# Side-chain changes in a nanobody against a bacterial FlgD/Vpr Ig-like domain

The site on this bacterial FlgD/Vpr Ig-like domain-containing protein poses a mixed chemical problem. Its strands carry nonpolar side chains alongside lysines, and a nearby loop presents prolines, asparagines and a tyrosine. A binder must cover the nonpolar surface while leaving polar and charged groups with either water or a partner.

Target sequence: MLTIDEDVLPEDFALHQNYPNPFNPTTQIQYDLPEDQFVNIVIYDVMGRNIRNLMNVNQTAGYHVIRWDARNDMGEGVAAGMYIYTIQAGEFNASKKMVLLK

Starting nanobody sequence: EVQLVESGGGVVQPGGSLRLSCAASGFTISGKMLYWYRQAAGIERELIAAISPGENANYVDSVKGRFTISRDNSENTMYLQMNSLRAEDTGLYYCATDNEDSPYPEDDYWGQGTLVTVSS

Predicted starting complex, target first:
């Protein structure tokens, strides 16, 4: 098991599967930045509607974790179902599916 | 090729029980998220249960306490035990698993469905 500290950086950009999955109501999303980048993370429903804008800031290289509490941008809890989280960090783009079951 | 085949549907009286099976071929279910959906007439499919590779199971409120999802990796089969069935449980039941190439559920691998009818 690798110990994460400031001297060890990821070799590649990555978006990891959320944990726990399925979740209720909180899950963690891990992503790797090999270099400093402006990071945009958005949660969509399966219809493509924007549900939550989780991240829209510059971040330093490293291993990162962000949480989602199953609330939309208005602070309201969302319905059980499937959701898609998407990262954009420079030219890196990735999406993954997560399952909210209450 | 990847296939999922549901079985075990049928006609049952209210309060009865059924056990659905989802047999997988063309892949192993080990390491896969597995899902049960149901579709009542005139309504879109709804996700009702999910089970992780680690056997963490979750349910929608309408089936909690009555339905149990399980997996048997050695038989490459998933199950849905349905107890205390109600008229509103009538519908077509599908099993599904993720398609690694797309996050959208319509691109997942789906069975053809097995019909459950709850009537007196």
């Amino acid at each position: 098991m690798l110990t994460i500290d400031e001297d060890v950086l990821p070799e590649d950009f990555a978006l990891h599967q959320n944990y726990p999955n399925p979740f209720n109501p909180t899950t963690q999303i891990q992503y790797d930045l090999p270099e400093d980048q402006f990071v945009n993370i958005v949660i969509y429903d399966v219809m493509g509607r924007n549900i939550r804008n989780l991240m829209n800031v510059n971040q330093t290289a490293g291993y990162h974790v962000i949480r989602w509490d199953a609330r939309n941008d208005m602070g309201e809890g969302v319905a059980a179902g499937m959701y898609i989280y998407t990262i954009q960090a420079g030219e890196f783009n990735a999406s993954k599916k997560m399952v909210l079951l209450k | 090729e990847v296939q999922l085949v549901e079985s075990g549907g049928g006609v049952v009286q209210p309060g009865g029980s059924l056990r659905l099976s989802c047999a997988a071929s063309g892949f192993t279910i080990s390491g896969k998220m597995l899902y049960w959906y149901r579709q009542a007439a005139g309504i879109e499919r709804e996700l009702i249960a999910a089970i992780s590779p680690g056997e963490n199971a979750n349910y929608v409120d309408s089936v909690k306490g009555r339905f149990t999802i399980s997996r048997d990796n050695s038989e490459n089969t998933m199950y849905l035990q349905m107890n205390s069935l109600r008229a509103e449980d009538t519908g077509l039941y599908y099993c599904a698993t993720d398609n690694e190439d797309s996050p959208y559920p319509e691109d997942d691998y789906w069975g053809q469905g097995t019909l459950v009818t709850v009537s007196s």

All structures are computer models, and all effects on binding are predicted from those models rather than measured. Residues are numbered sequentially along each chain, not by an antibody scheme. Each mutant is made from and compared with the baseline, the best design up to that point.

## M to I at position 33

Changing M to I at position 33, in the binder's CDR1, leaves predicted binding essentially unchanged. Either side chain rests against target N21 and P22, suggesting that this loop accepts a branched nonpolar group about as readily as a flexible one. The baseline keeps M33.

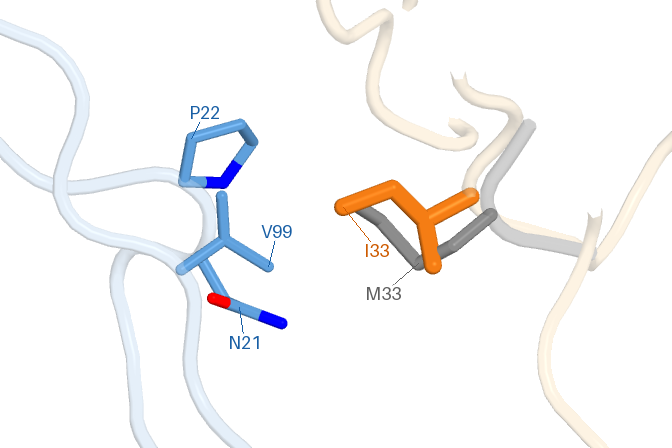
M to I at position 33, with the old side chain in gray, the new one in orange, and target N21, P22 and V99 in blue. Here and below, any dashes link polar atoms that lie close in one sampled model; the text goes by what most predictions agree on, which may be fewer bonds.

## Y to R at position 35 and N to D at position 58

Y to R at position 35 (CDR1) with N to D at position 58 (CDR2) is predicted to destabilize the complex greatly. In the baseline, Y35 covers target M82 and V99, while N58 meets target P22 and L101. The mutant cannot be placed reliably, but either new charge could be costly against such nonpolar partners.

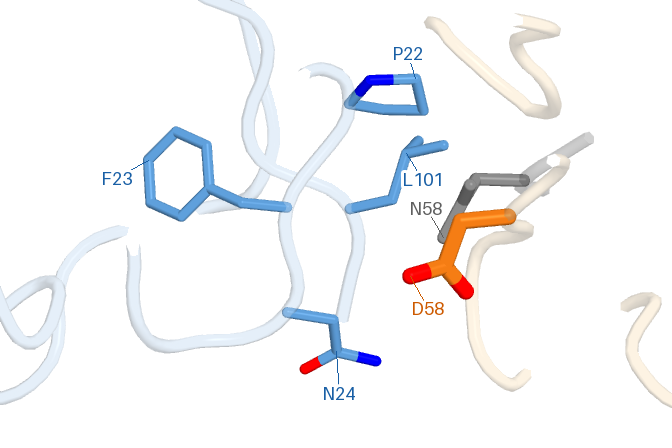
N to D at position 58, with target P22, F23, N24 and L101.

## N to F at position 56 and Y to E at position 104

The mutant with N to F at position 56 (CDR2) and Y to E at position 104 (CDR3) ranks lower. Beforehand, N56 only grazes target P22, and Y104 lies against target I84. A carboxylate near that isoleucine may be unfavorable, though the new arrangement is uncertain and neither change is isolated.

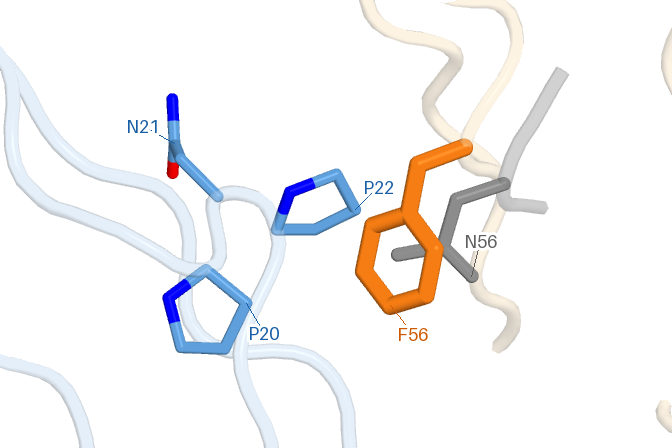
N to F at position 56, with target P20, N21 and P22.

## M to I at position 33 and N to T at position 58

Pairing M to I at position 33 with N to T at position 58 reduces predicted binding. No dependable model emerges, but I33 alone is neutral, which implicates T58 or the combination. Threonine branches close to the backbone and may fit against target P22 and L101 less well than asparagine.

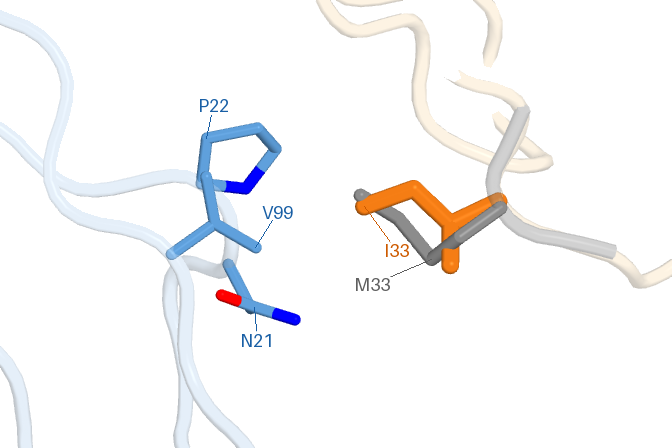
M to I at position 33, with target N21, P22 and V99.

## P to V at position 103

P to V at position 103, in CDR3, is predicted to improve binding. Valine keeps proline's contacts with target I84 and K96 and also reaches target S95. Replacing the ring with a compact nonpolar branch may let the loop settle more fully against these strands. This mutant becomes the baseline.

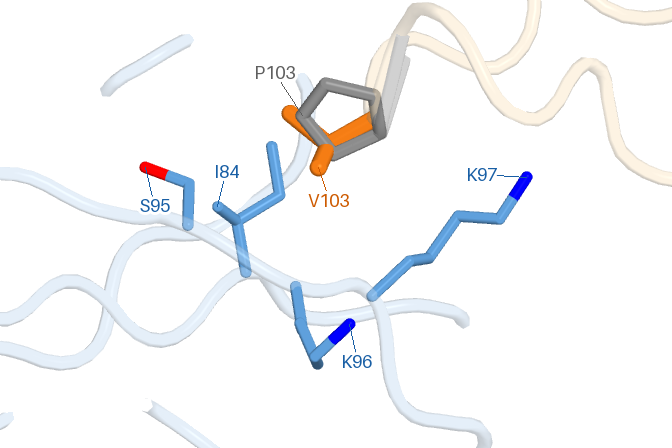
P to V at position 103, with target I84, S95, K96 and K97.

## N to W at position 58

With N to W at position 58, the nanobody is predicted to bind far worse. In the current baseline, N58 touches target P22 and L101 and hydrogen-bonds to the latter's backbone. The mutant's placement is unresolved, but a bulky indole probably cannot reproduce that bond in the space an amide occupies.

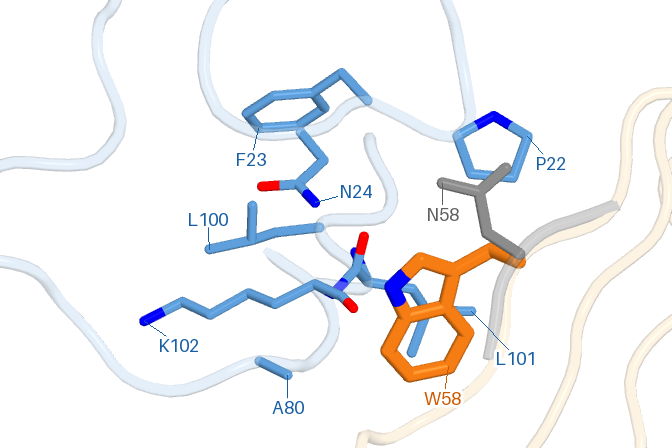
N to W at position 58, overlaid on the earlier pose, with target residues including P22, N24 and L101.

## N to I at position 56 and E to D at position 100

N to I at position 56 together with E to D at position 100 (CDR3) is predicted to stabilize the complex. Where N56 only skims target N21 and P22, I56 sits against target Y19, whose ring suits a nonpolar partner. Neither acid at position 100 makes a lasting target contact, so I56 is the likelier contributor, although it is not tested alone. Both changes enter the baseline.

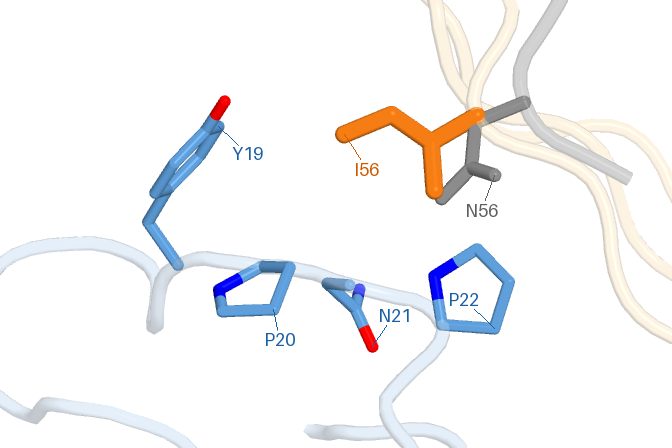
N to I at position 56, with target Y19, P20, N21 and P22.

## M to L at position 33 and V to R at position 103

Combining M to L at position 33 with V to R at position 103 sharply reduces predicted binding. Baseline M33 contacts target N21, and V103 contacts target I84, S95 and K96. Arginine would bring bulk and positive charge close to that lysine, but the geometry is uncertain and leucine may share the cost.

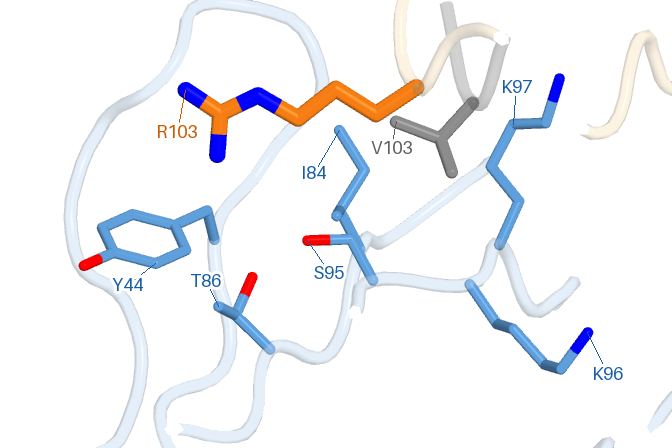
V to R at position 103, with target residues including I84, S95, K96 and K97.

## A to Y at position 50 and V to M at position 103

A to Y at position 50 (CDR2) plus V to M at position 103 ranks far lower. The methyl group of A50 already reaches target P22, and V103 fits against the target strands at I84, S95 and K96. Either larger side chain could crowd the interface, though no trustworthy structure is available to confirm this.

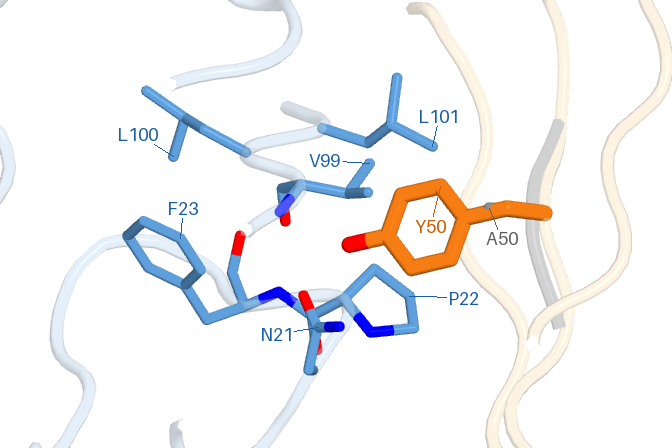
A to Y at position 50, overlaid on the earlier pose, with target residues including P22, V99 and L101.

## I to P at position 56

I to P at position 56 is predicted to impair binding severely. Proline gives up the packing against target Y19 and finds no steady partner, while N58 loses its hydrogen bond to the target L101 backbone. New contacts from binder E55 to target Y19 and binder M33 to target P22 do not compensate. Proline's restricted backbone may reshape CDR2 beyond the changed residue.

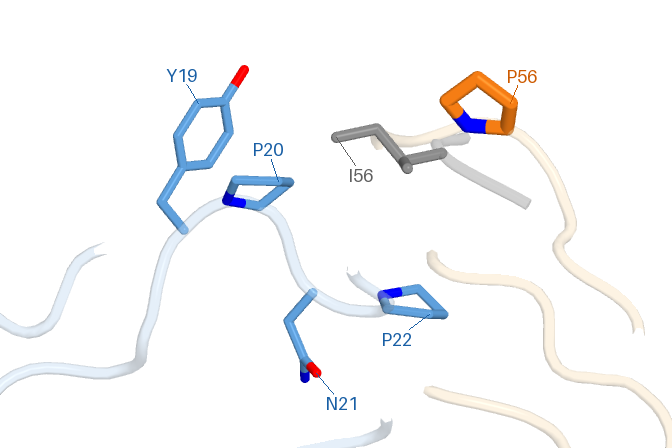
I to P at position 56, with target Y19, P20, N21 and P22.

## A to L at position 50 and D to S at position 98

The mutant carrying A to L at position 50 and D to S at position 98 (CDR3) is predicted to bind much worse. Its orientation is unclear. Leucine may be too large where alanine meets target P22, and serine lacks the charge for the salt bridge that D98 forms with target K97.

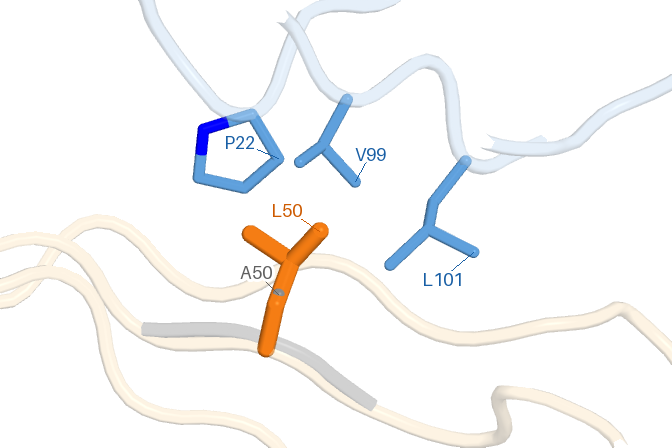
A to L at position 50, overlaid on the earlier pose, with target P22, V99 and L101.

## Y to V at position 59 and Y to S at position 104

Y to V at position 59 (CDR2) with Y to S at position 104 ranks higher. Position 59 remains only marginally in touch with target L101 and K102, and S104 gives up tyrosine's contact with target I84. These local contacts do not explain the gain. Elsewhere, binder framework K64 recovers a hydrogen bond to the target K102 backbone seen in the starting design, perhaps through a small shift in seating. Both changes are carried forward.

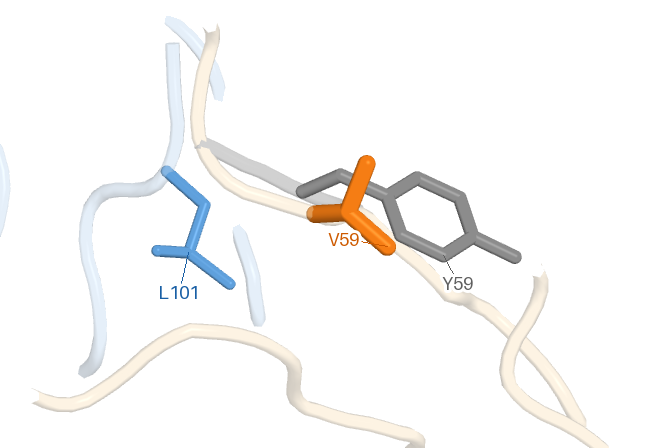
Y to V at position 59, with target L101.

## M to K at position 33 and P to Y at position 105

M to K at position 33 and P to Y at position 105 (CDR3) are together predicted to destabilize the complex strongly. In the baseline, M33 meets target N21 and P105 nestles against target V46 and M82. A partly buried charge or an oversized ring could be responsible, but the mutant's contacts cannot be assigned.

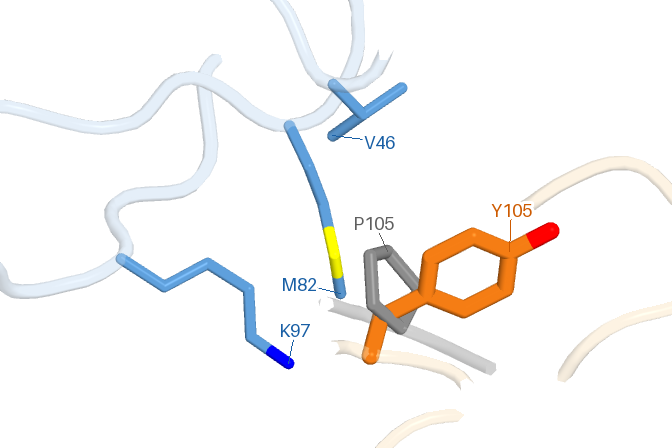
P to Y at position 105, overlaid on the earlier pose, with target V46, M82 and K97.

## I to M at position 56 and D to Y at position 98

After I to M at position 56 and D to Y at position 98, predicted binding is greatly reduced. Tyrosine cannot replace the salt bridge to target K97, and flexible methionine may not match isoleucine's packing, which now spans target Y19 and P20. The model is too uncertain to favor either explanation.

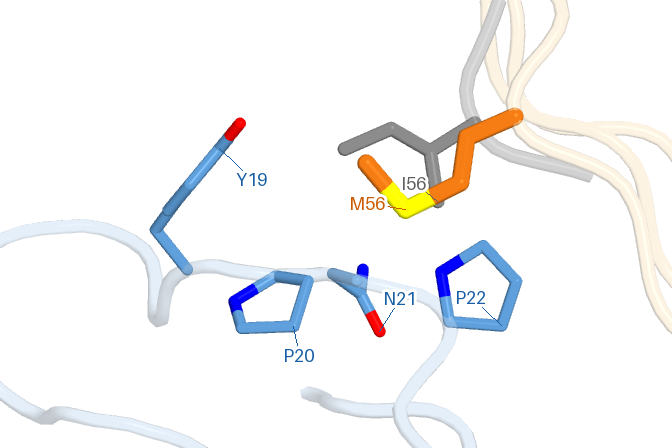
I to M at position 56, with target Y19, P20, N21 and P22.

## D to W at position 98 and D to Y at position 108

Changing D to W at position 98 and D to Y at position 108, both in CDR3, gives a mutant that ranks far lower. Each aspartate forms a salt bridge with target K97 in the baseline. No clear binding mode remains, plausibly because large neutral rings replace the charges that complement this lysine.

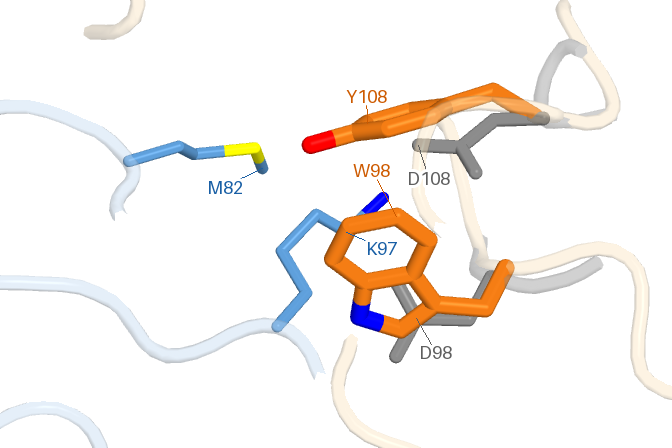
D to W at position 98 and D to Y at position 108, overlaid on the earlier pose, with target M82 and K97.

## A to L at position 57 and P to W at position 105

A to L at position 57 (CDR2) with P to W at position 105 is predicted to impair binding. Leucine, like alanine, only brushes target P22. W105 retains target V46, but both it and binder framework L47 lose target M82, and K64 loses its hydrogen bond. Binder L47, D61 and D98 gain packing against target G81, K102 and K97, respectively, which apparently does not offset those losses.

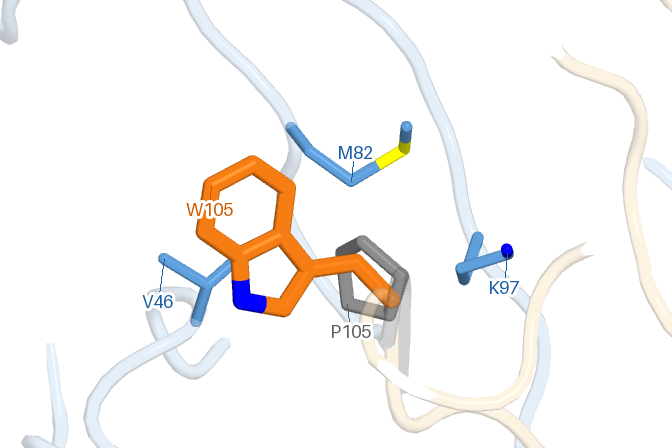
P to W at position 105, with target V46, M82 and K97.

## S to T at position 52 and P to A at position 105

With S to T at position 52 (CDR2) and P to A at position 105, the nanobody is predicted to bind far worse. S52 lies at the fringe of target N21 and P22, while P105 covers target V46 and M82. Alanine offers less surface and rigidity, and threonine adds bulk. Either could matter, and the mutant has no reliable pose to inspect.

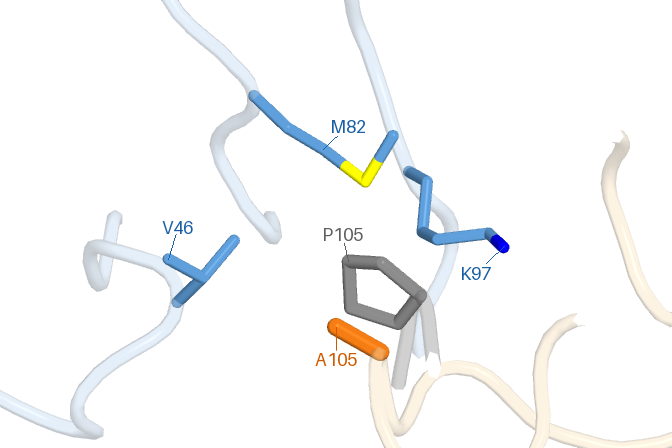
P to A at position 105, with target V46, M82 and K97.

## V to I at position 59 and D to E at position 108

V to I at position 59 plus D to E at position 108 reduces predicted binding. Position 59 stays peripheral to target L101 and K102. E108 keeps the salt bridge to target K97 and reaches target M82, which binder P105 no longer contacts. At target K102, packing by binder D61 appears and the K64 hydrogen bond disappears. The longer acid may disturb its neighbors despite preserving the charge.

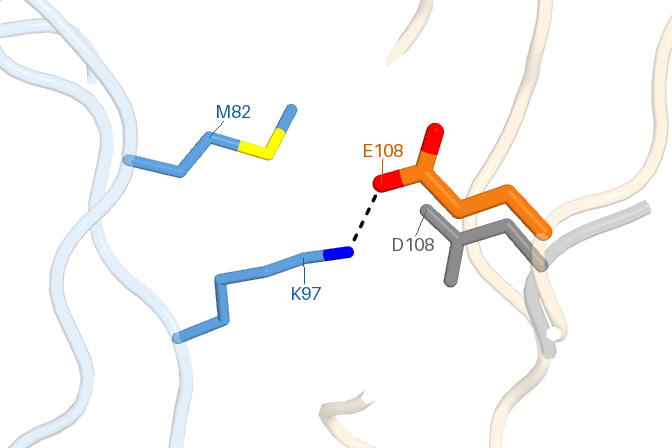
D to E at position 108, with target M82 and K97.

## N to Q at position 58 and P to Y at position 105

The mutant with N to Q at position 58 and P to Y at position 105 ranks lower. Q58 touches target P22 and L101 but lacks asparagine's backbone hydrogen bond, and Y105 only skims target V46, M82 and K97. Binder L47 loses target M82, and K64 loses its bond to target K102. Added packing by binder D61 on target K102, and by D98 and V103 on target K97, seems insufficient in exchange.

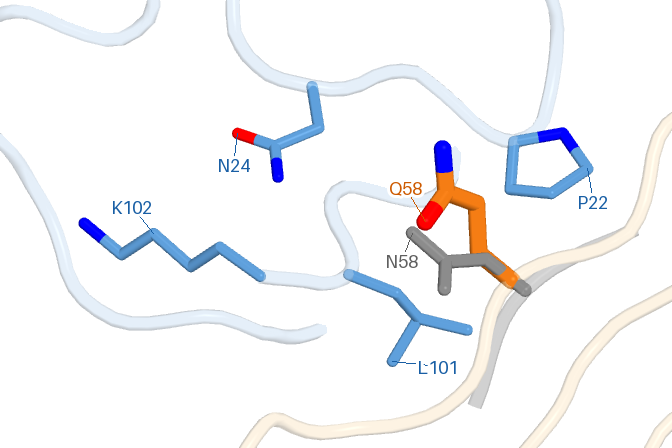
N to Q at position 58, with target P22, N24, L101 and K102.

## The resulting design

The best design overall carries N to I at position 56, Y to V at position 59, E to D at position 100, P to V at position 103 and Y to S at position 104. It ranks far higher than the starting nanobody, and its interface is predicted with moderate confidence.

Final sequence: EVQLVESGGGVVQPGGSLRLSCAASGFTISGKMLYWYRQAAGIERELIAAISPGEIANVVDSVKGRFTISRDNSENTMYLQMNSLRAEDTGLYYCATDNDDSVSPEDDYWGQGTLVTVSS

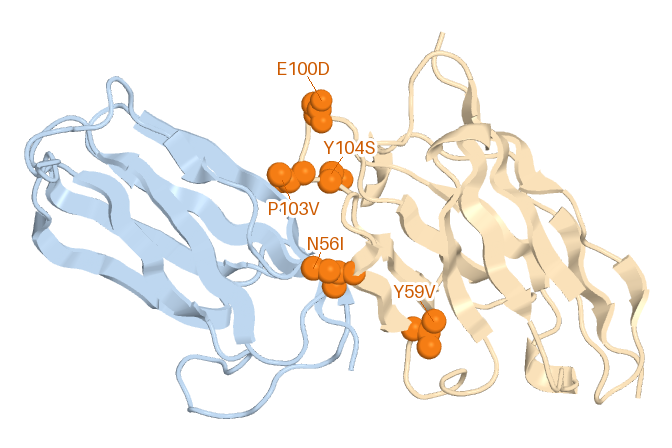
The final complex, with the target in pale blue, the binder in pale orange, and side chains that differ from the start as orange spheres.

## What this target wants from a binder

The predictions favor closely fitted nonpolar packing. Binder Y35, L47 and P105 surround target M82 and extend to target V99, L101 and V46, respectively. A compact valine at position 103 suits the strand surface at target I84, S95 and K96. Along the target loop from Y19 to P22, the favored binder residues are a branched I56, a small A50 and a medium-sized nonpolar side chain at position 33.

The favored polar partners are aspartates at positions 98 and 108 for target K97, with N58 and K64 hydrogen-bonding to the target backbone at L101 and K102. Positions 59 and 104 do not appear to need aromatic rings.

The predictions most directly disfavor tryptophan at position 58 and proline at position 56. Evidence from paired changes also argues against enlarging A50, placing long side chains at position 103, or replacing Y35, N58, D98, P105 or D108. Mutants that gain contacts elsewhere still rank lower when they give up these backbone hydrogen bonds or the established packing around target M82.